Side-chain recognition between a minibinder and a response regulatory domain

The surface covered by this binder, on a response regulatory domain-containing protein, was mostly helical. A nonpolar patch of proline, valine, methionine, isoleucine and phenylalanine was bordered by polar side chains, loops and accessible backbone. All structures and binding effects described here were predicted by computation, not measured in a laboratory.

Target sequence: MKVLWVEDHAPVRDMLAIAADKAARSRVQVDLVLAPTLMAAESRLRLERFDLVVLDLGLPDSIDPDMTIARIANMGKYRIAVVSSMDTRDQAVEAALRCGANIHPEAIFKAGLPFNRFIQRPDSFEDFLMDLMPTAADTPAMRVRAA

Starting minibinder, 87 residues: SSLEEQVRLLDELEEIILANSDEQYKKLARRFFRDLKEYMRDKHAKGEVNQEYRNEVQTWLQIIEGFNLLAGLDPEDFKEFVKRFYS

In silico complex, binder last:
């Protein structure tokens, strides 16, 4: 599974990178690409294919949540999930769903991310990512390998 | 707890985490604790101790829990730290 995670907060990106490294050392392959801005994310999407785009809202180069989601959704038919601390995250996801985006229907609260679980049980990080895919039930071989 | 007490608690935990961390994590942990304290001080100075601040601090504490585990430290000691941090 190849994931683009857009997150402007360096400590969050650093801990995500550690979680991915722990997973790789446990034969749980999460190919994680981290982008600090929307522009960096767009550049990676033009160069590579991703199974999932995890999108923070209120990015330094894109402060409007609806426009942030729309810019990614308009670049291709990506599976999108929102992870954010913004109080408006649910409304942004609902609006994107109404516009037909391929988006996970529940925004994830960033302060609820279980980094302790990802560090302790690296397979839980892949399971978390698989659960974010709104139509991701199409990769059963990866789940078998990850277990 | 006051900002001053919260920063003191973070300084104490940082010292313990760094003393027990693998070298590969020490530089990252130092930067993390520095940035958290700067964030907290900035928001307090601006009078922006609101729900967004509390959500962000909660995110940072989840990351510290990760560093606590990476250092091989007892998760129960971290739970006690959080209780003191919010006391």
């Amino acid at each position: 599974m190849k994931v683009l995670w857009v997150e402007d907060h360096a400590p969050v990106r650093d801990m995500l990178a550690i979680a991915a490294d722990k997973a790789a050392r446990s034969r749980v392959q999460v190919d994680l690409v981290l982008a600090p801005t929307l522009m960096a994310a767009e550049s990676r999407l033009r160069l590579e294919r991703f199974d999932l785009v995890v999108l923070d809202l209120g990015l330094p180069d894109s402060i409007d949540p609806d426009m942030t989601i729309a810019r990614i959704a308009n670049m291709g038919k990506y599976r999108i999930a929102v992870v954010s601390s913004m109080d408006t995250r649910d409304q942004a996801v609902e609006a994107a769903l109404r516009c037909g985006a391929n988006i996970h229907p529940e925004a994830i609260f960033k302060a609820g991310l279980p980094f302790n679980r990802f560090i302790q049980r690296p397979d839980s990080f892949e399971d978390f990512l698989m659960d974010l895919m709104p139509t991701a039930a199409d990769t059963p071989a990866m789940r078998v390998r990850a277990a | 707890s006051s900002l001053e007490e919260q920063v003191r608690l973070l300084d104490e935990l940082e010292e313990i985490i760094l003393a027990n961390s693998d070298e590969q994590y020490k530089k990252l942990a130092r930067r993390f604790f520095r940035d958290l304290k700067e964030y907290m001080r900035d928001k307090h100075a601006k009078g922006e101790v609101n729900q967004e601040y509390r959500n962000e601090v909660q995110t940072w504490l989840q990351i510290i829990e990760g560093f606590n585990l990476l250092a091989g430290l007892d998760p129960e000691d971290f739970k006690e730290f959080v209780k003191r941090f919010y006391s």

Binder helix 3 supplied most of the interface, setting I63, F67 and L70 against the patch formed by target V12, M15, I18, F115 and I119. Binder helix 2 ran past target P11, D14 and I18. Each mutant was made from, and compared with, the best design so far, called the baseline.

1. Predicted binding of the target deteriorated sharply after I63Y. In binder helix 3, the isoleucine had nestled against target V12, M15 and F115, whereas the tyrosine mutant could not be placed reliably on the target. The site probably lacked room for a large ring with a polar tip, and I63 was retained.

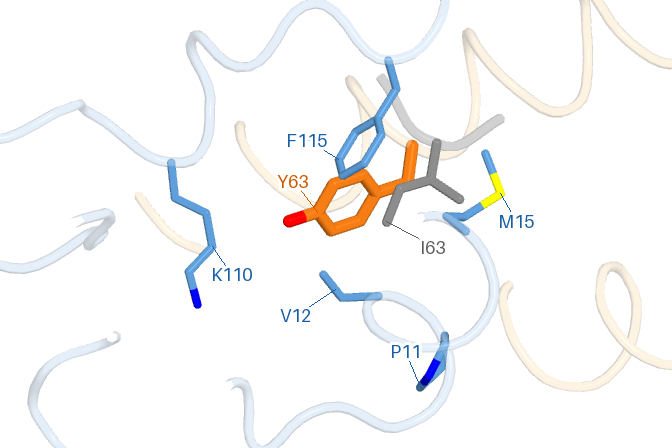
I63Y beside target V12, M15 and F115, with the old side chain in gray, the new one in orange and target residues in blue. Here and below, any dashes link polar atoms that lie close in one sampled model; only those that persist from model to model count as bonds in the text.

2. L28V left modelled binding essentially unchanged. Leucine in binder helix 2 rested against target D14, and the shorter, branched valine did the same. This contact apparently did not need the full reach of leucine, and the baseline stood.

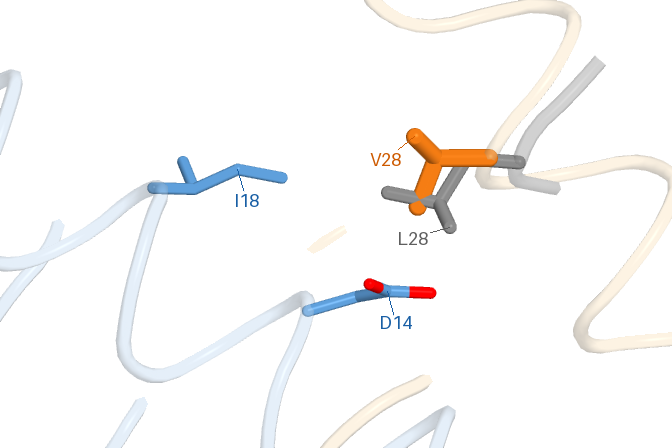
L28V with target D14 and I18.

3. When the binder took on R31K, its engagement with the target was predicted to be preserved. The helix 2 arginine had formed a salt bridge with target D14; lysine kept the positive charge but found no lasting partner. The bridge therefore seemed to contribute little, as is common for ion pairs exposed to water. R31 stayed.

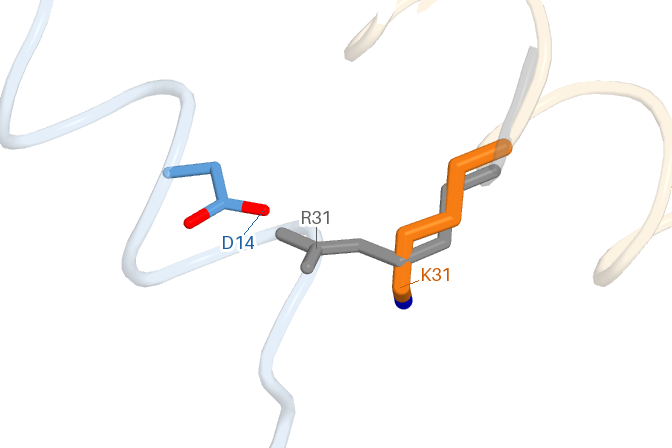
R31K with target D14.

4. With N55D, binding held steady in the model. Both side chains lay against target F109 from binder helix 3, but aspartate brought a negative charge close to target D87, and binder E56 lost its hydrogen bond to target S85. Neither change carried an evident net cost, though the mutation was not adopted.

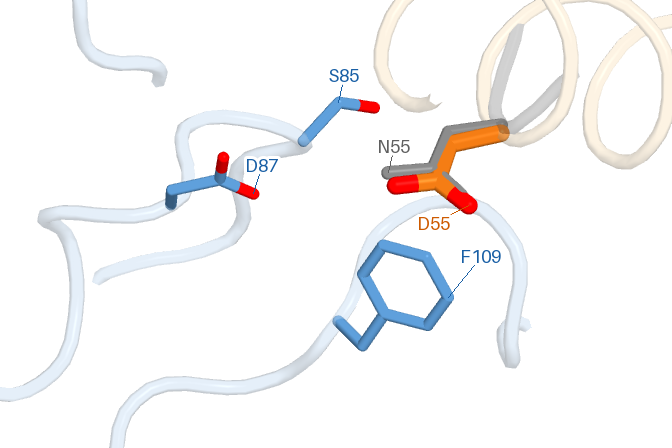
N55D among target S85, D87 and F109.

5. Computed binding improved greatly after Q62N. The glutamine in binder helix 3 had only grazed target A111, L113 and F115. Asparagine, shorter by a methylene group, formed a hydrogen bond to the backbone of target A111, although binder T59 stopped packing against that residue. The shorter tether probably held the amide at a better distance from the main chain, with less flexibility to lose. This mutant became the baseline.

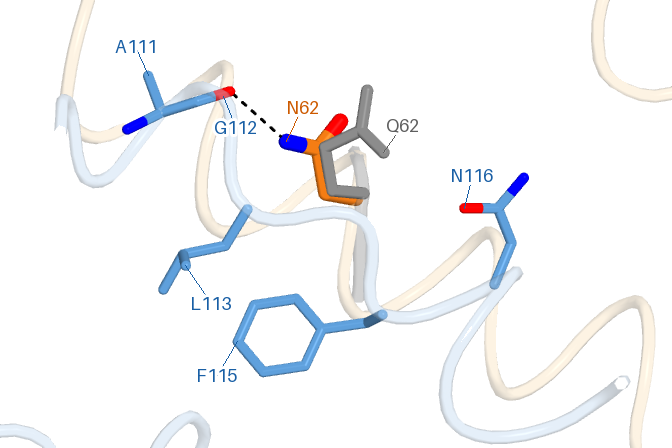
Q62N alongside target A111, G112, L113 and F115.

6. W60Y made no appreciable difference to predicted binding. In the new baseline, the helix 3 tryptophan merely brushed target H9 and P11, and tyrosine made no persistent contact at all. Exchanging one poorly engaged ring for another seemed to matter little, and the tyrosine was set aside.

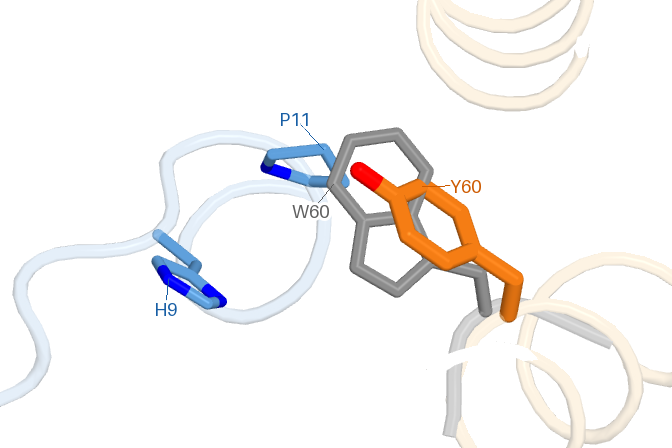
W60Y near target H9 and P11.

7. Once the binder carried L70Q, its engagement was expected to be severely impaired. Leucine in helix 3 had covered target I18 and I119, while glutamine only skimmed target Q120. Contacts shifted elsewhere too: binder Y39, N55 and E56 picked up target H9, S85 and K110, respectively, while binder Y25 and E65 ceased to pack against target I18 and N116. The polar amide appeared to have removed a hydrophobic anchor and let the binder move. L70 was kept.

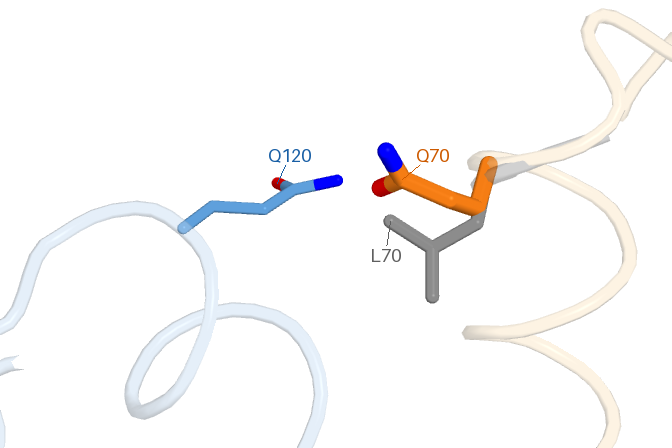
L70Q with target Q120, the old binder superimposed on the new pose.

8. Binding stayed level with E65Q, according to the model. Glutamate and glutamine in binder helix 3 each leaned on target N116, and binder L69 gained a contact with target I119. The negative charge appeared dispensable, but removing it did not displace the baseline.

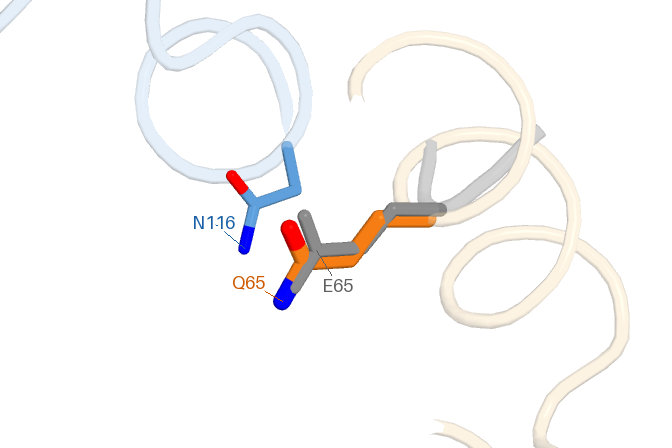
E65Q beside target N116.

9. Modelled binding improved after W60N. The tryptophan's light contact with target H9 and P11 disappeared, and asparagine established nothing stable in its place. Along the same helix, binder N62, I63 and L69 gained packing against target F115, P11 and I119, respectively, while binder T59 lost target K110 and binder I63 lost target M15. Since tyrosine had not helped, shedding aromatic bulk may have let the helix settle differently in this background. The mutation was carried forward.

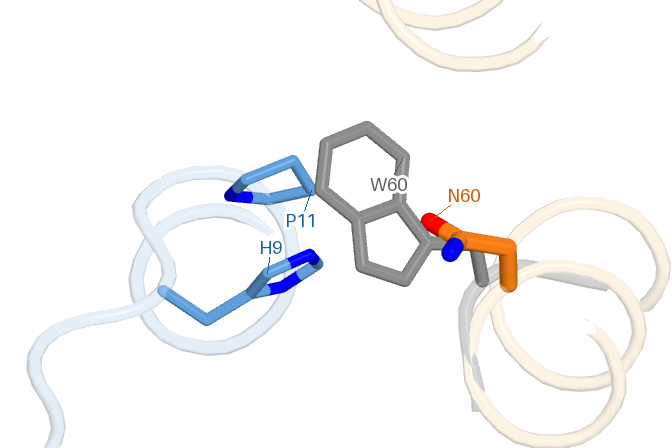
W60N with target H9 and P11.

10. N62D weakened predicted binding. By this stage, binder N62 was hydrogen-bonded to the backbone of target A111 and L113 and rested against target F115. Aspartate kept the F115 contact but turned to target G112, packing against it and bonding to its backbone. An amide can donate hydrogen bonds as well as accept them, whereas a carboxylate only accepts and is costlier to strip of water, which may explain the preference. N62 remained.

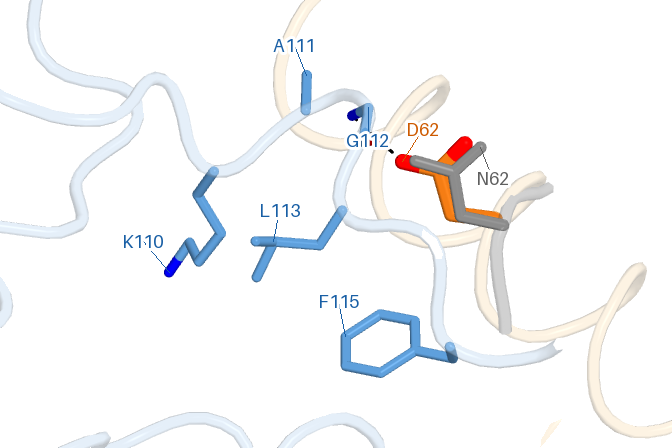
N62D among target A111, G112, L113 and F115.

11. With L70F in the binder, engagement was predicted to be greatly impaired. Leucine had fitted against target I18 and I119, but no dependable arrangement of the complex emerged with phenylalanine. Taken with the glutamine mutant, this suggested that the site selected for shape as well as nonpolar character, and that a broad, rigid ring did not fit. Leucine was again retained.

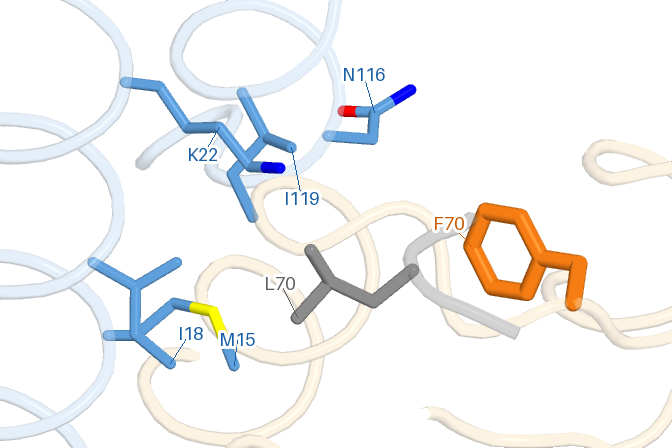
L70F superimposed on the earlier design's pose, with target M15, I18, K22 and I119.

12. With F32A, binding rose in the model. Alanine in binder helix 2 still touched target P11, as phenylalanine had. On helix 3, binder T59 regained packing against target K110 and a hydrogen bond to the backbone of target A111, and binder N60 bonded to target H9. Binder N62 and L69 meanwhile lost target F115 and I119, respectively. Removing the ring may have allowed a seating that suited these hydrogen bonds, and A32 joined the baseline.

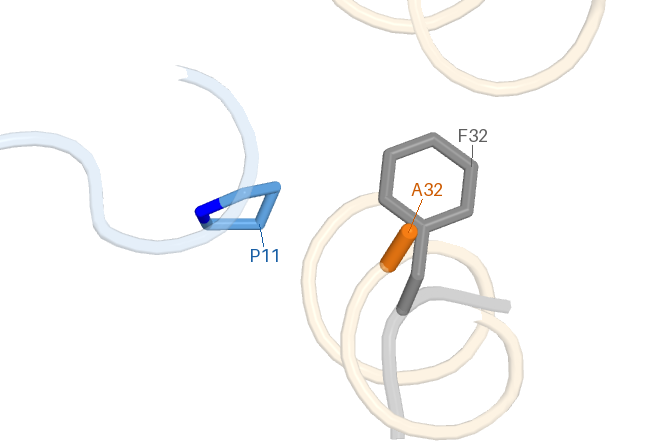
F32A beside target P11.

13. Predicted binding remained comparable after N60Y. Binder N60 had both touched and hydrogen-bonded to target H9, whereas tyrosine lay against target P11. Ring packing on proline may have offset the lost bond, perhaps because binder residue 32 was now small. Small size was thus no strict requirement at position 60, although asparagine stayed.

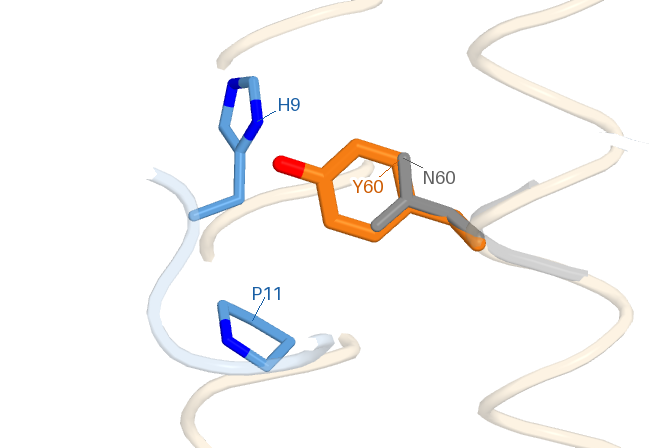
N60Y with target H9 and P11.

14. D35W left computed binding about where it had been. Aspartate in binder helix 2 scarcely reached target P11, while the much larger tryptophan packed against both target H9 and P11. The contacts did not explain why the extra packing brought no benefit, and the mutation was dropped.

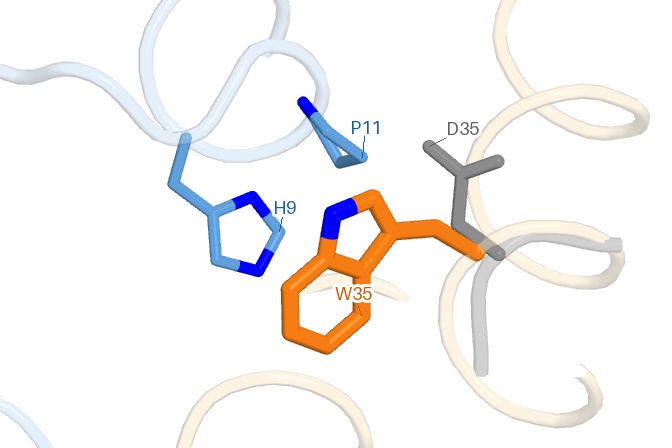
D35W near target H9 and P11.

15. When the binder acquired N60D, its engagement was expected to be preserved. Aspartate reproduced both the packing and the hydrogen bond that asparagine had made with target H9. A histidine can donate a hydrogen bond to either side chain, which may be why this exchange was tolerated here but not at binder position 62. The baseline kept N60.

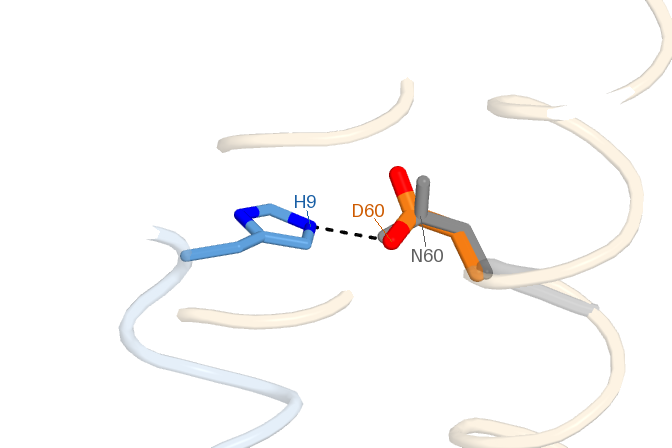
N60D beside target H9.

16. With E65K, modelled binding held steady. Lysine rested on target N116 just as glutamate had, while binder N62 and L69 recovered their contacts with target F115 and I119. Negative, neutral and positive side chains had now performed alike at binder position 65, suggesting a contact largely indifferent to charge. E65 was left in place.

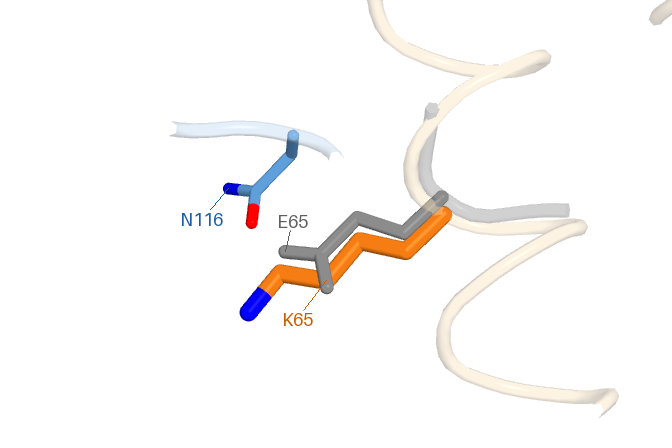
E65K with target N116.

17. Computed binding remained much the same after T59L. Threonine in binder helix 3 had touched target K110 and hydrogen-bonded to the backbone of target A111. Leucine, lacking a hydroxyl, instead packed against target V12, K110 and A111, and binder L70 gained a contact with target K22. Broader packing plausibly balanced the lost bond, and T59 was retained.

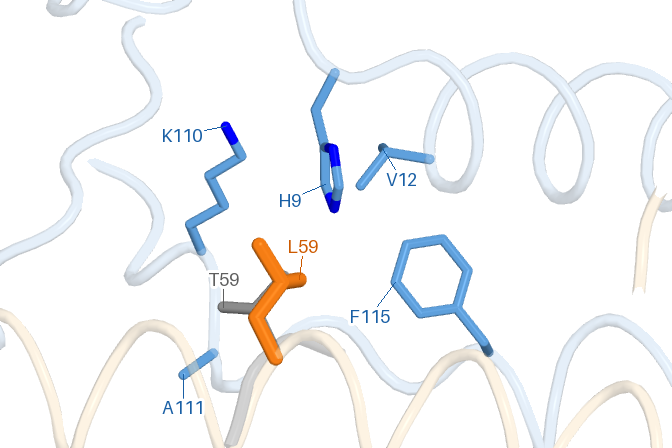
T59L among target V12, K110, A111 and F115.

18. E52D left predicted binding effectively unchanged. Glutamate in binder helix 3 had reached M86 in a target loop; the shorter aspartate lost that contact and sat near the like charge of target D87. As with N55D, this edge of the site seemed forgiving, possibly because water screened the repulsion. The baseline was unaltered.

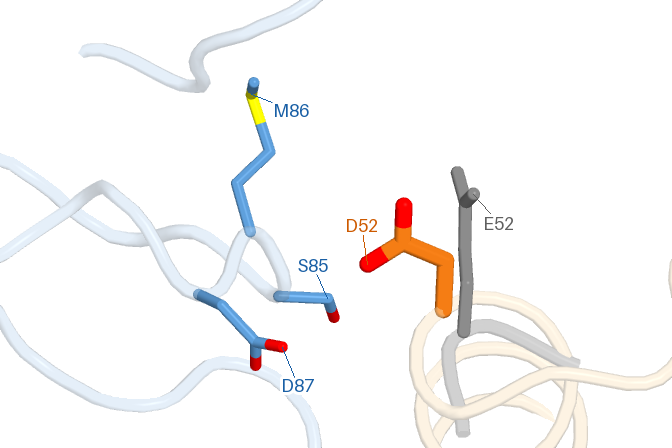
E52D alongside target S85, M86 and D87.

The best design overall combined Q62N, W60N and F32A. It was predicted to bind far better than the starting design, through a well-defined interface.

Final sequence: SSLEEQVRLLDELEEIILANSDEQYKKLARRAFRDLKEYMRDKHAKGEVNQEYRNEVQTNLNIIEGFNLLAGLDPEDFKEFVKRFYS

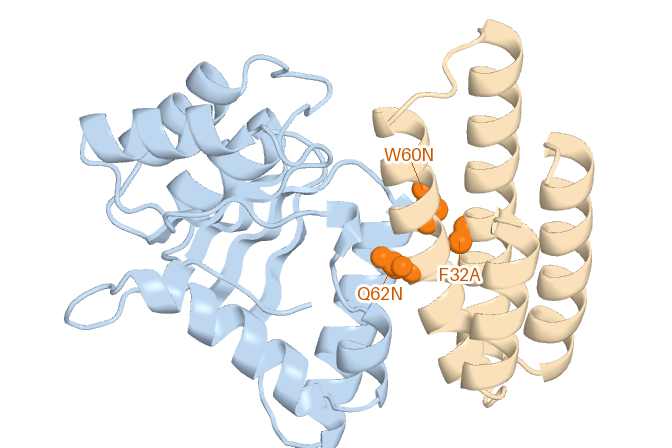
The whole final complex, with the target in pale blue, the binder in pale orange and the side chains that differ from the start as orange spheres.

Against this target, the predictions favored medium-sized aliphatic anchors on binder helix 3: isoleucine at 63 against target P11, V12, M15 and F115, and leucine at 70 against target M15, I18 and I119. They also favored a short, neutral amide at binder position 62, able to bond to the target backbone at A111. Near target H9 and P11, they preferred alanine to phenylalanine at binder position 32 and asparagine to tryptophan at 60, although aspartate or tyrosine served about as well at 60 once A32 was present. Binder positions 28, 31, 35, 52, 55, 59 and 65 accepted the mutations tried without clear gain or loss. The choices to avoid, by these predictions, were glutamine or aspartate at 62, tyrosine at 63, and a polar amide or an aromatic ring at 70.